Scientist: The target is a putative Se/S carrier protein-like domain-containing protein from Syntrophomonadaceae, possibly just one domain of it: MDKSLFRTNDYCLFTFGSTSHALKAEAHLKRIGANFITIPTLREISASCGLSIKMYCDNREAYYCSIKENNILVDGVYHVTKRGNKLELQKIEGK

The starting nanobody, numbered sequentially along its chain, is: EVQLVESGGGLVQAGGSLRLSCVASGITISGNLMAWYRQPPGNERDWVATIFRSWTSIADSVKGRFTVSRDNAKNTLYLQMNSLEPEDTATYYCWDLKDQIWGQGTLVTVSS

Modelled complex:
């Protein structure tokens, strides 16, 4: 487990439209040795699935492309920045 | 038909080095996620290393000793294994994400 990722306040998220796709993405990323953690979907995000994948943003394109190539649907991609009590969300167009 | 053929395994003394090769046919590895796994005797297959474009990742157990690379002109994936330990004894497999295909494996035996 990468404890730096657990603590970071500047990261990227994948959200999913179903638990099935979220679990497939988790299994896939684990299999390829990706550096990620699974977290509850932030309440500020409107998503059908309560599971999200947190990663360093530098890795988001590689992980996204590998997930897409494995026929797993990502619902949304977000850049998250936490500053004190404030949470900033920016939706990234990763169609 | 996609095929992956591993080579370069053998018997080596602890502290030694080996370079494994995986020659691909039927795909172009430069655009694919490729990985190395290993299966120690009597154990499950464990992830070792992944390469996709410029991104690489190495398992913690071998970080600093193993590196993954590729030669796109030869359509070949490599695993450079340095400072080998008896615990590295395993059959090493190359894996292709796109087709989810494994090679036949190459046996590495590290003697003490």
């Amino acid at each position: 487990m990468d404890k730096s990722l657990f603590r970071t306040n500047d990261y990227c998220l994948f959200t999913f439209g179903s638990t099935s796709h979220a679990l497939k993405a988790e299994a896939h990323l684990k299999r390829i040795g990706a550096n990620f953690i699974t977290i509850p979907t932030l309440r500020e995000i409107s998503a059908s699935c309560g599971l999200s994948i947190k990663m360093y943003c530098d890795n988001r394109e590689a992980y996204y492309c590998s997930i897409k190539e494995n026929n797993i649907l990502v619902d949304g991609v977000y850049h998250v920045t936490k500053r004190g009590n404030k949470l900033e969300l920016q939706k990234i167009e990763g169609k | 038909e996609v095929q992956l053929v591993e080579s370069g395994g053998g018997l080596v003394q602890a502290g030694g080095s080996l370079r494994l090769s995986c020659v691909a046919s039927g795909i172009t590895i430069s655009g694919n996620l490729m990985a190395w796994y290993r299966q120690p005797p009597g154990n499950e297959r464990d992830w070792v290393a992944t390469i996709f474009r410029s991104w690489t990742s190495i398992a913690d157990s071998v970080k600093g000793r193993f590196t993954v690379s590729r030669d796109n002109a030869k359509n070949t994936l490599y695993l450079q294994m340095n400072s080998l330990e008896p615990e590295d004894t395993a059959t090493y497999y190359c894996w292709d994400l796109k087709d989810q295909i494994w090679g036949q494996g190459t046996l590495v035996t590290v003697s003490s």

Colleague: All structures and all verdicts on binding here are computed rather than measured.

Scientist: What happens in the first round, with S57D in the nanobody's CDR2?

Colleague: Predicted binding is reduced. Ser57 hydrogen-bonds to the backbone of the target's Gly33, whereas the aspartate variant has no reliable pose. A negative charge may be unwelcome beside that backbone.

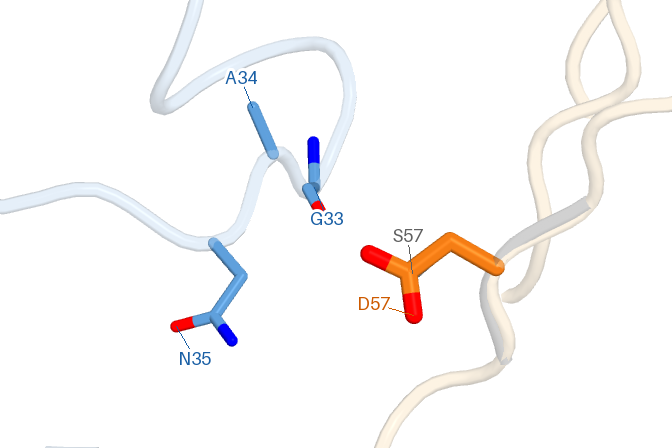
S57D overlaid on the earlier pose, with the old side chain gray, the new one orange, and target Gly33, Ala34 and Asn35 blue. Only one of the repeated predictions is pictured each time, with dashes for its possible hydrogen bonds; the discussion ignores those that don't recur across predictions.

Scientist: And W55L, in the same loop?

Colleague: It is inferior to the starting design by the score. Trp55 rests against the target's Ile32, Ala34, Ala62 and Tyr63. With leucine the nanobody cannot be placed confidently, perhaps because the smaller side chain covers too little of that hydrophobic patch.

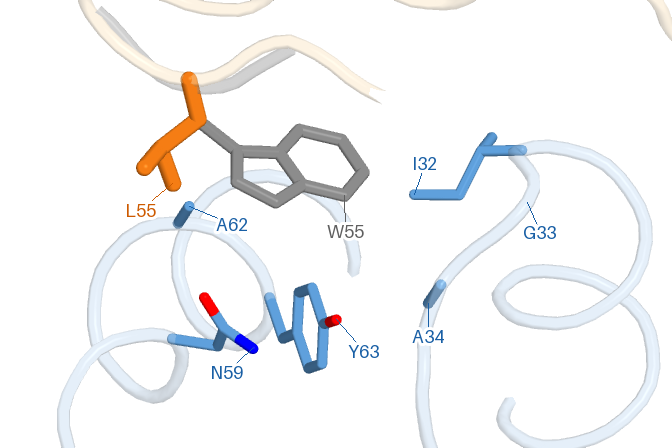
W55L overlaid on the earlier pose, near target Ile32, Ala34, Ala62 and Tyr63.

Scientist: What about F52Y, also in CDR2?

Colleague: Computed binding goes down. Phe52 lies against Ala62 and Cys65 on a target helix. Tyrosine's extra hydroxyl could be hard to accommodate there, though there is no dependable pose to confirm it.

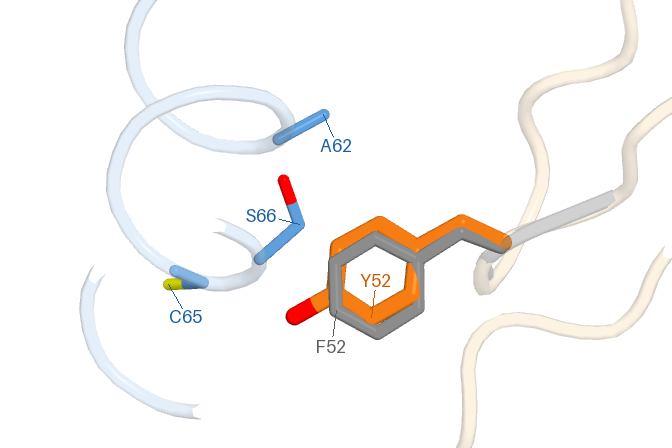
F52Y overlaid on the earlier pose, near target Ala62, Cys65 and Ser66.

Scientist: How does R53K fare next door?

Colleague: Predicted binding is reduced, so the starting design stays. Arg53 only grazes the target's Cys65, and the lysine variant's placement is uncertain. So faint a contact doesn't explain the loss.

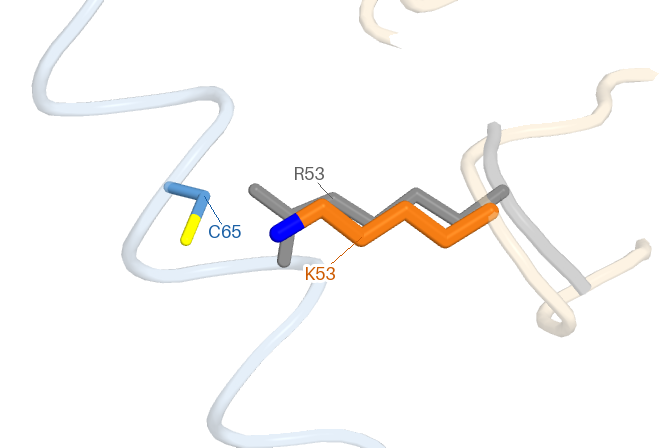
R53K beside target Cys65.

Scientist: What does T56K do in CDR2?

Colleague: Computed binding goes up, making this the best design so far. Neither threonine nor lysine keeps a steady contact with the target, so the contacts leave the gain unexplained. Lys56 is carried forward.

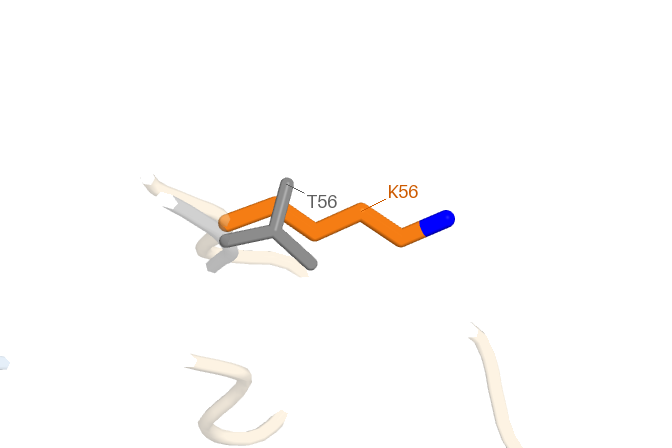
T56K, with no target residue close enough to draw.

Scientist: With Lys56 in place, what comes of S57F?

Colleague: Predicted binding is greatly improved, and Phe57 joins Lys56 in the best design so far. Serine's hydrogen bond to the target's Gly33 gives way to a ring lying against Ala62 and Tyr63 on the target helix, which probably buries more hydrophobic surface.

Its neighbours adjust too. The nanobody's Phe52 trades target Ala62 for Ser66 and Glu69. Its Arg53 settles against target Cys65 and loses a salt bridge to Glu61, while its Trp55 leaves target Ile32. The gain may reflect this whole rearrangement.

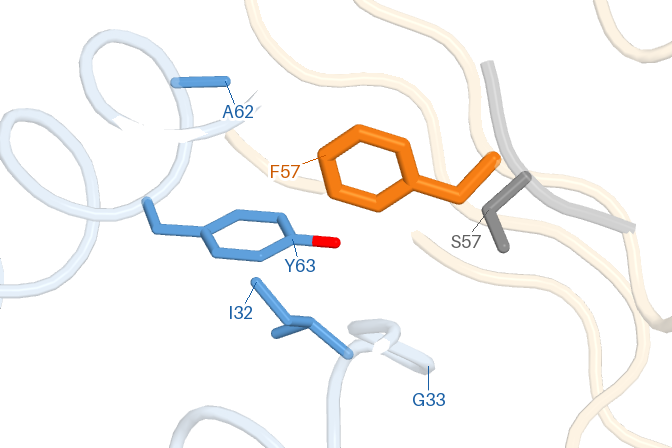
S57F among target Ile32, Gly33, Ala62 and Tyr63.

Scientist: What does R53K do on this background?

Colleague: It is inferior by the score. Arg53 now leans on the target's Cys65 and forms a salt bridge with Glu69. Lysine keeps the bridge but loses the Cys65 contact, suggesting that arginine's broad, flat end matters along with its charge.

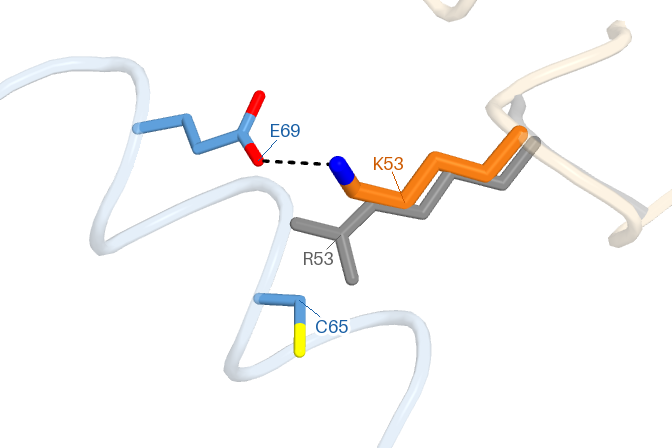
R53K with target Cys65 and Glu69.

Scientist: And the CDR2 substitution W55I?

Colleague: Computed binding goes down sharply. In the best design so far, Trp55 spans the target's Glu61, Ala62 and Cys65. Isoleucine yields no trustworthy pose and, like leucine, probably lacks the reach of the double ring.

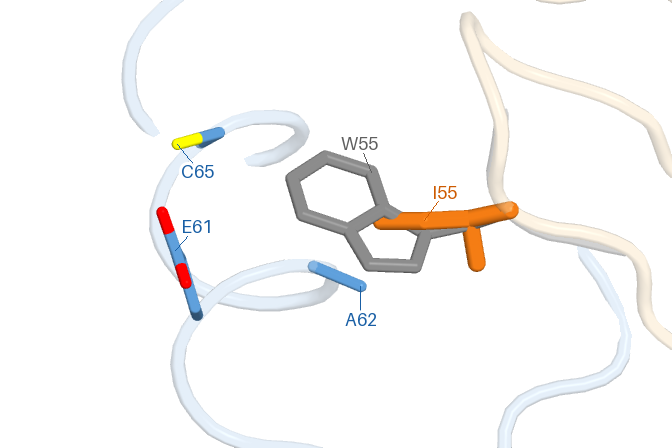
W55I overlaid on the earlier pose, near target Glu61, Ala62 and Cys65.

Scientist: How does the round with F57L turn out?

Colleague: The variant is far inferior by the score. Phe57 sits against the target's Ala62 and Tyr63, but with leucine no convincing arrangement emerges. Being hydrophobic is apparently not enough here, and a flat aromatic face may fit better.

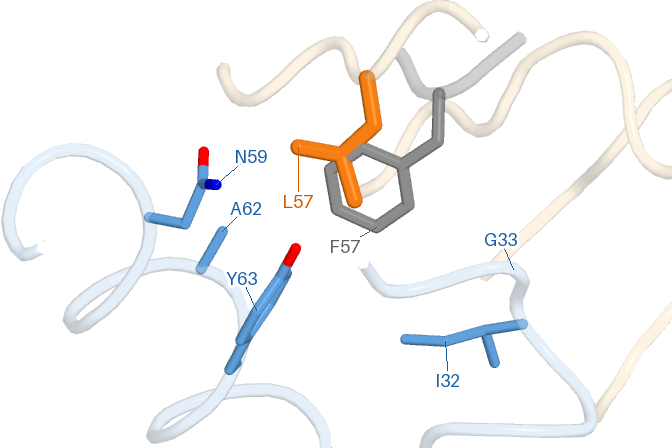
F57L near target Ile32, Gly33, Ala62 and Tyr63.

Scientist: Moving to CDR1, what about L33G?

Colleague: Predicted binding is greatly reduced. The nanobody's Leu33 makes a hydrophobic contact with the target's Ile32, and the glycine variant cannot be placed reliably. Removing the side chain presumably sacrifices that contact and may also loosen the loop.

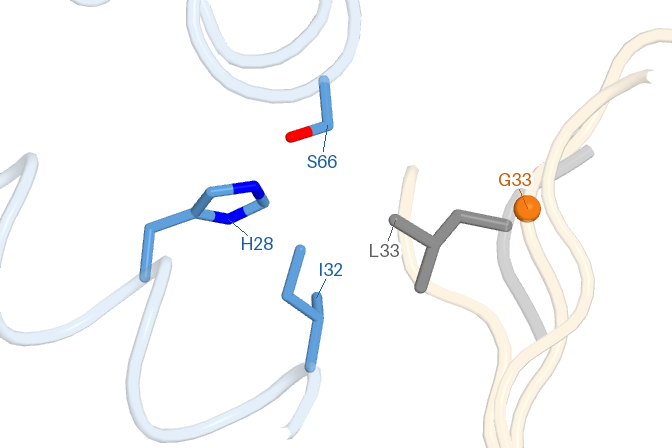
L33G with target His28, Ile32 and Ser66.

Scientist: And L97F, in CDR3?

Colleague: Computed binding goes down a long way. Leu97 only brushes the target's His28 and Asn70. Phenylalanine presses on target Arg31 and Ile32 instead, while the nanobody's Phe57 loses its contact with Ala62. The added bulk may nudge CDR2 out of place, so a new contact need not be a net gain.

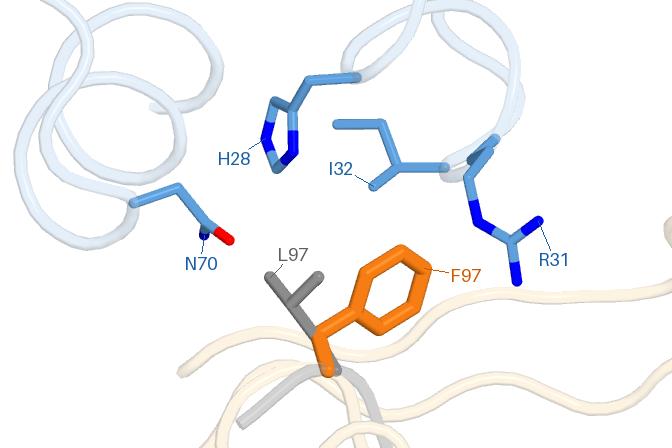
L97F among target His28, Arg31, Ile32 and Asn70.

Scientist: What does L97S give at that position?

Colleague: Predicted binding is essentially unchanged, and the best design so far keeps Leu97. Serine skims the target's His28 and Asn70 just as leucine does, which suggests that leucine's hydrophobic bulk contributes little.

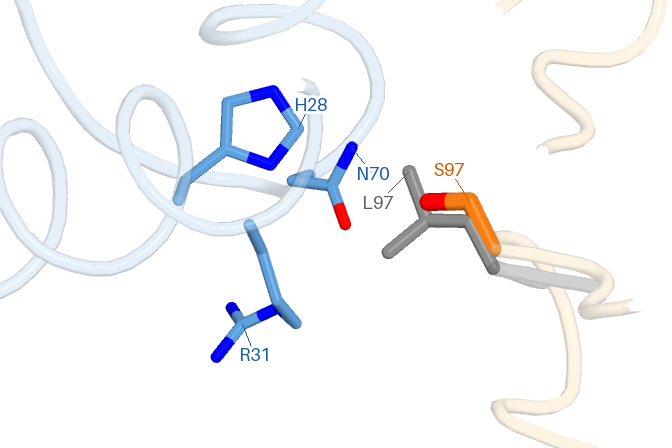
L97S near target His28, Arg31 and Asn70.

Scientist: Back in CDR2, how does F57R compare?

Colleague: By the score it is far inferior. Where Phe57 meets the target's Ala62 and Tyr63, arginine leaves the pose in doubt. A flexible, charged side chain seems a poor replacement for a ring on this largely nonpolar patch.

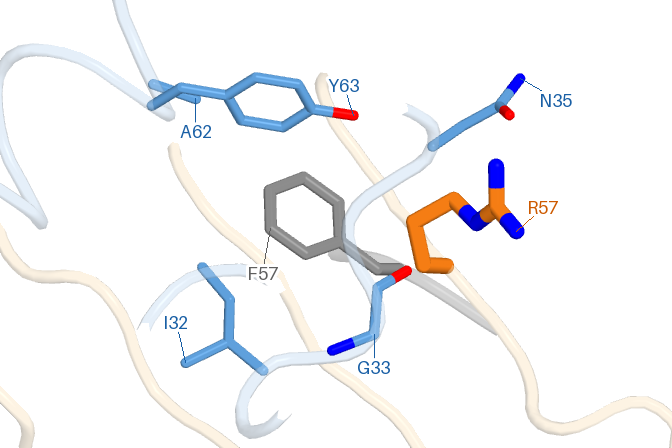
F57R near target Ile32, Gly33, Ala62 and Tyr63.

Scientist: What is the result for W55V?

Colleague: Predicted binding is much reduced. Valine is probably too short to replace Trp55 across the target's Glu61, Ala62 and Cys65, and it gives no credible pose. Leucine, isoleucine and valine all point to a need for tryptophan's broad surface.

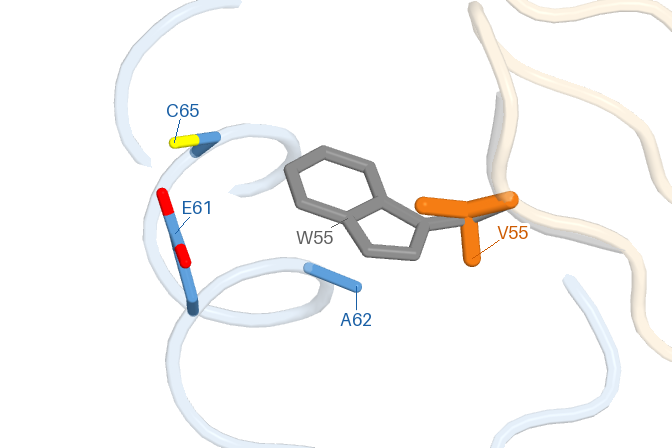
W55V overlaid on the earlier pose, near target Glu61, Ala62 and Cys65.

Scientist: How about L97N in CDR3?

Colleague: It is superior by the score, so Asn97 joins Lys56 and Phe57 in the best design so far. Leucine's glancing contacts are replaced by a hydrogen bond to the target's Asn70. The amide appears to reach a partner that serine cannot, without phenylalanine's bulk.

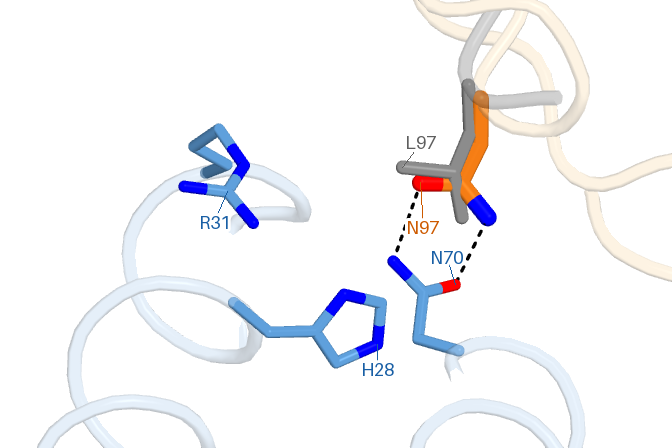
L97N near target His28, Arg31 and Asn70.

Scientist: And from there, N97H?

Colleague: Computed binding goes down steeply, and Asn97 stays. Histidine gives up the hydrogen bond to the target's Asn70, forms one to His28, and lies against both residues. Those contacts alone don't explain so large a drop, though together with phenylalanine the result suggests that rings fit poorly here.

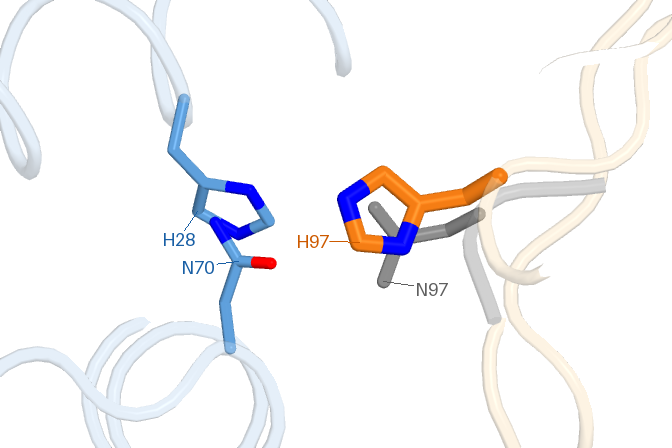
N97H with target His28 and Asn70.

Scientist: Which design is best overall?

Colleague: The one carrying T56K/S57F/L97N. Its predicted binding is greatly improved over the start, and its interface is modelled with confidence. Its sequence is: EVQLVESGGGLVQAGGSLRLSCVASGITISGNLMAWYRQPPGNERDWVATIFRSWKFIADSVKGRFTVSRDNAKNTLYLQMNSLEPEDTATYYCWDNKDQIWGQGTLVTVSS

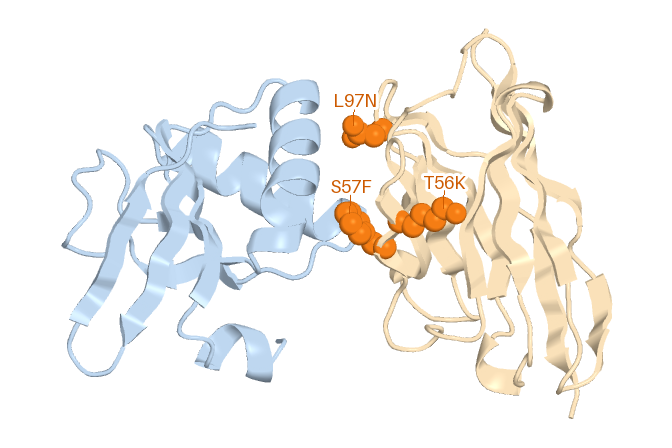
The whole final complex, with the target pale blue, the nanobody pale orange, and the side chains of T56K/S57F/L97N as orange spheres.

Scientist: So what does this target want from a binder?

Colleague: The predictions favor aromatic CDR2 side chains along the target helix from Glu61 to Glu69: Phe52 against Cys65, Ser66 and Glu69, Trp55 across Glu61, Ala62 and Cys65, and Phe57 on Ala62 and Tyr63. Beside them, Arg53 both touches target Cys65 and pairs with Glu69. Lys56 is favored as well, for no visible reason.

Around the target's Ile32, the modelled interface uses the nanobody's Leu33, Trp47 and Thr50, the latter two also hydrogen-bonding to its backbone. Target Arg31 meets the nanobody's Trp95 and makes a backbone hydrogen bond with Tyr37. Of these nanobody positions only 33 is varied, and it prefers leucine to glycine. At 97, the predictions favor a compact amide that reaches target Asn70.

They disfavor smaller aliphatic residues at 55, leucine or charged residues at 57, tyrosine at 52, lysine at 53, and rings at 97, even when those rings add contacts.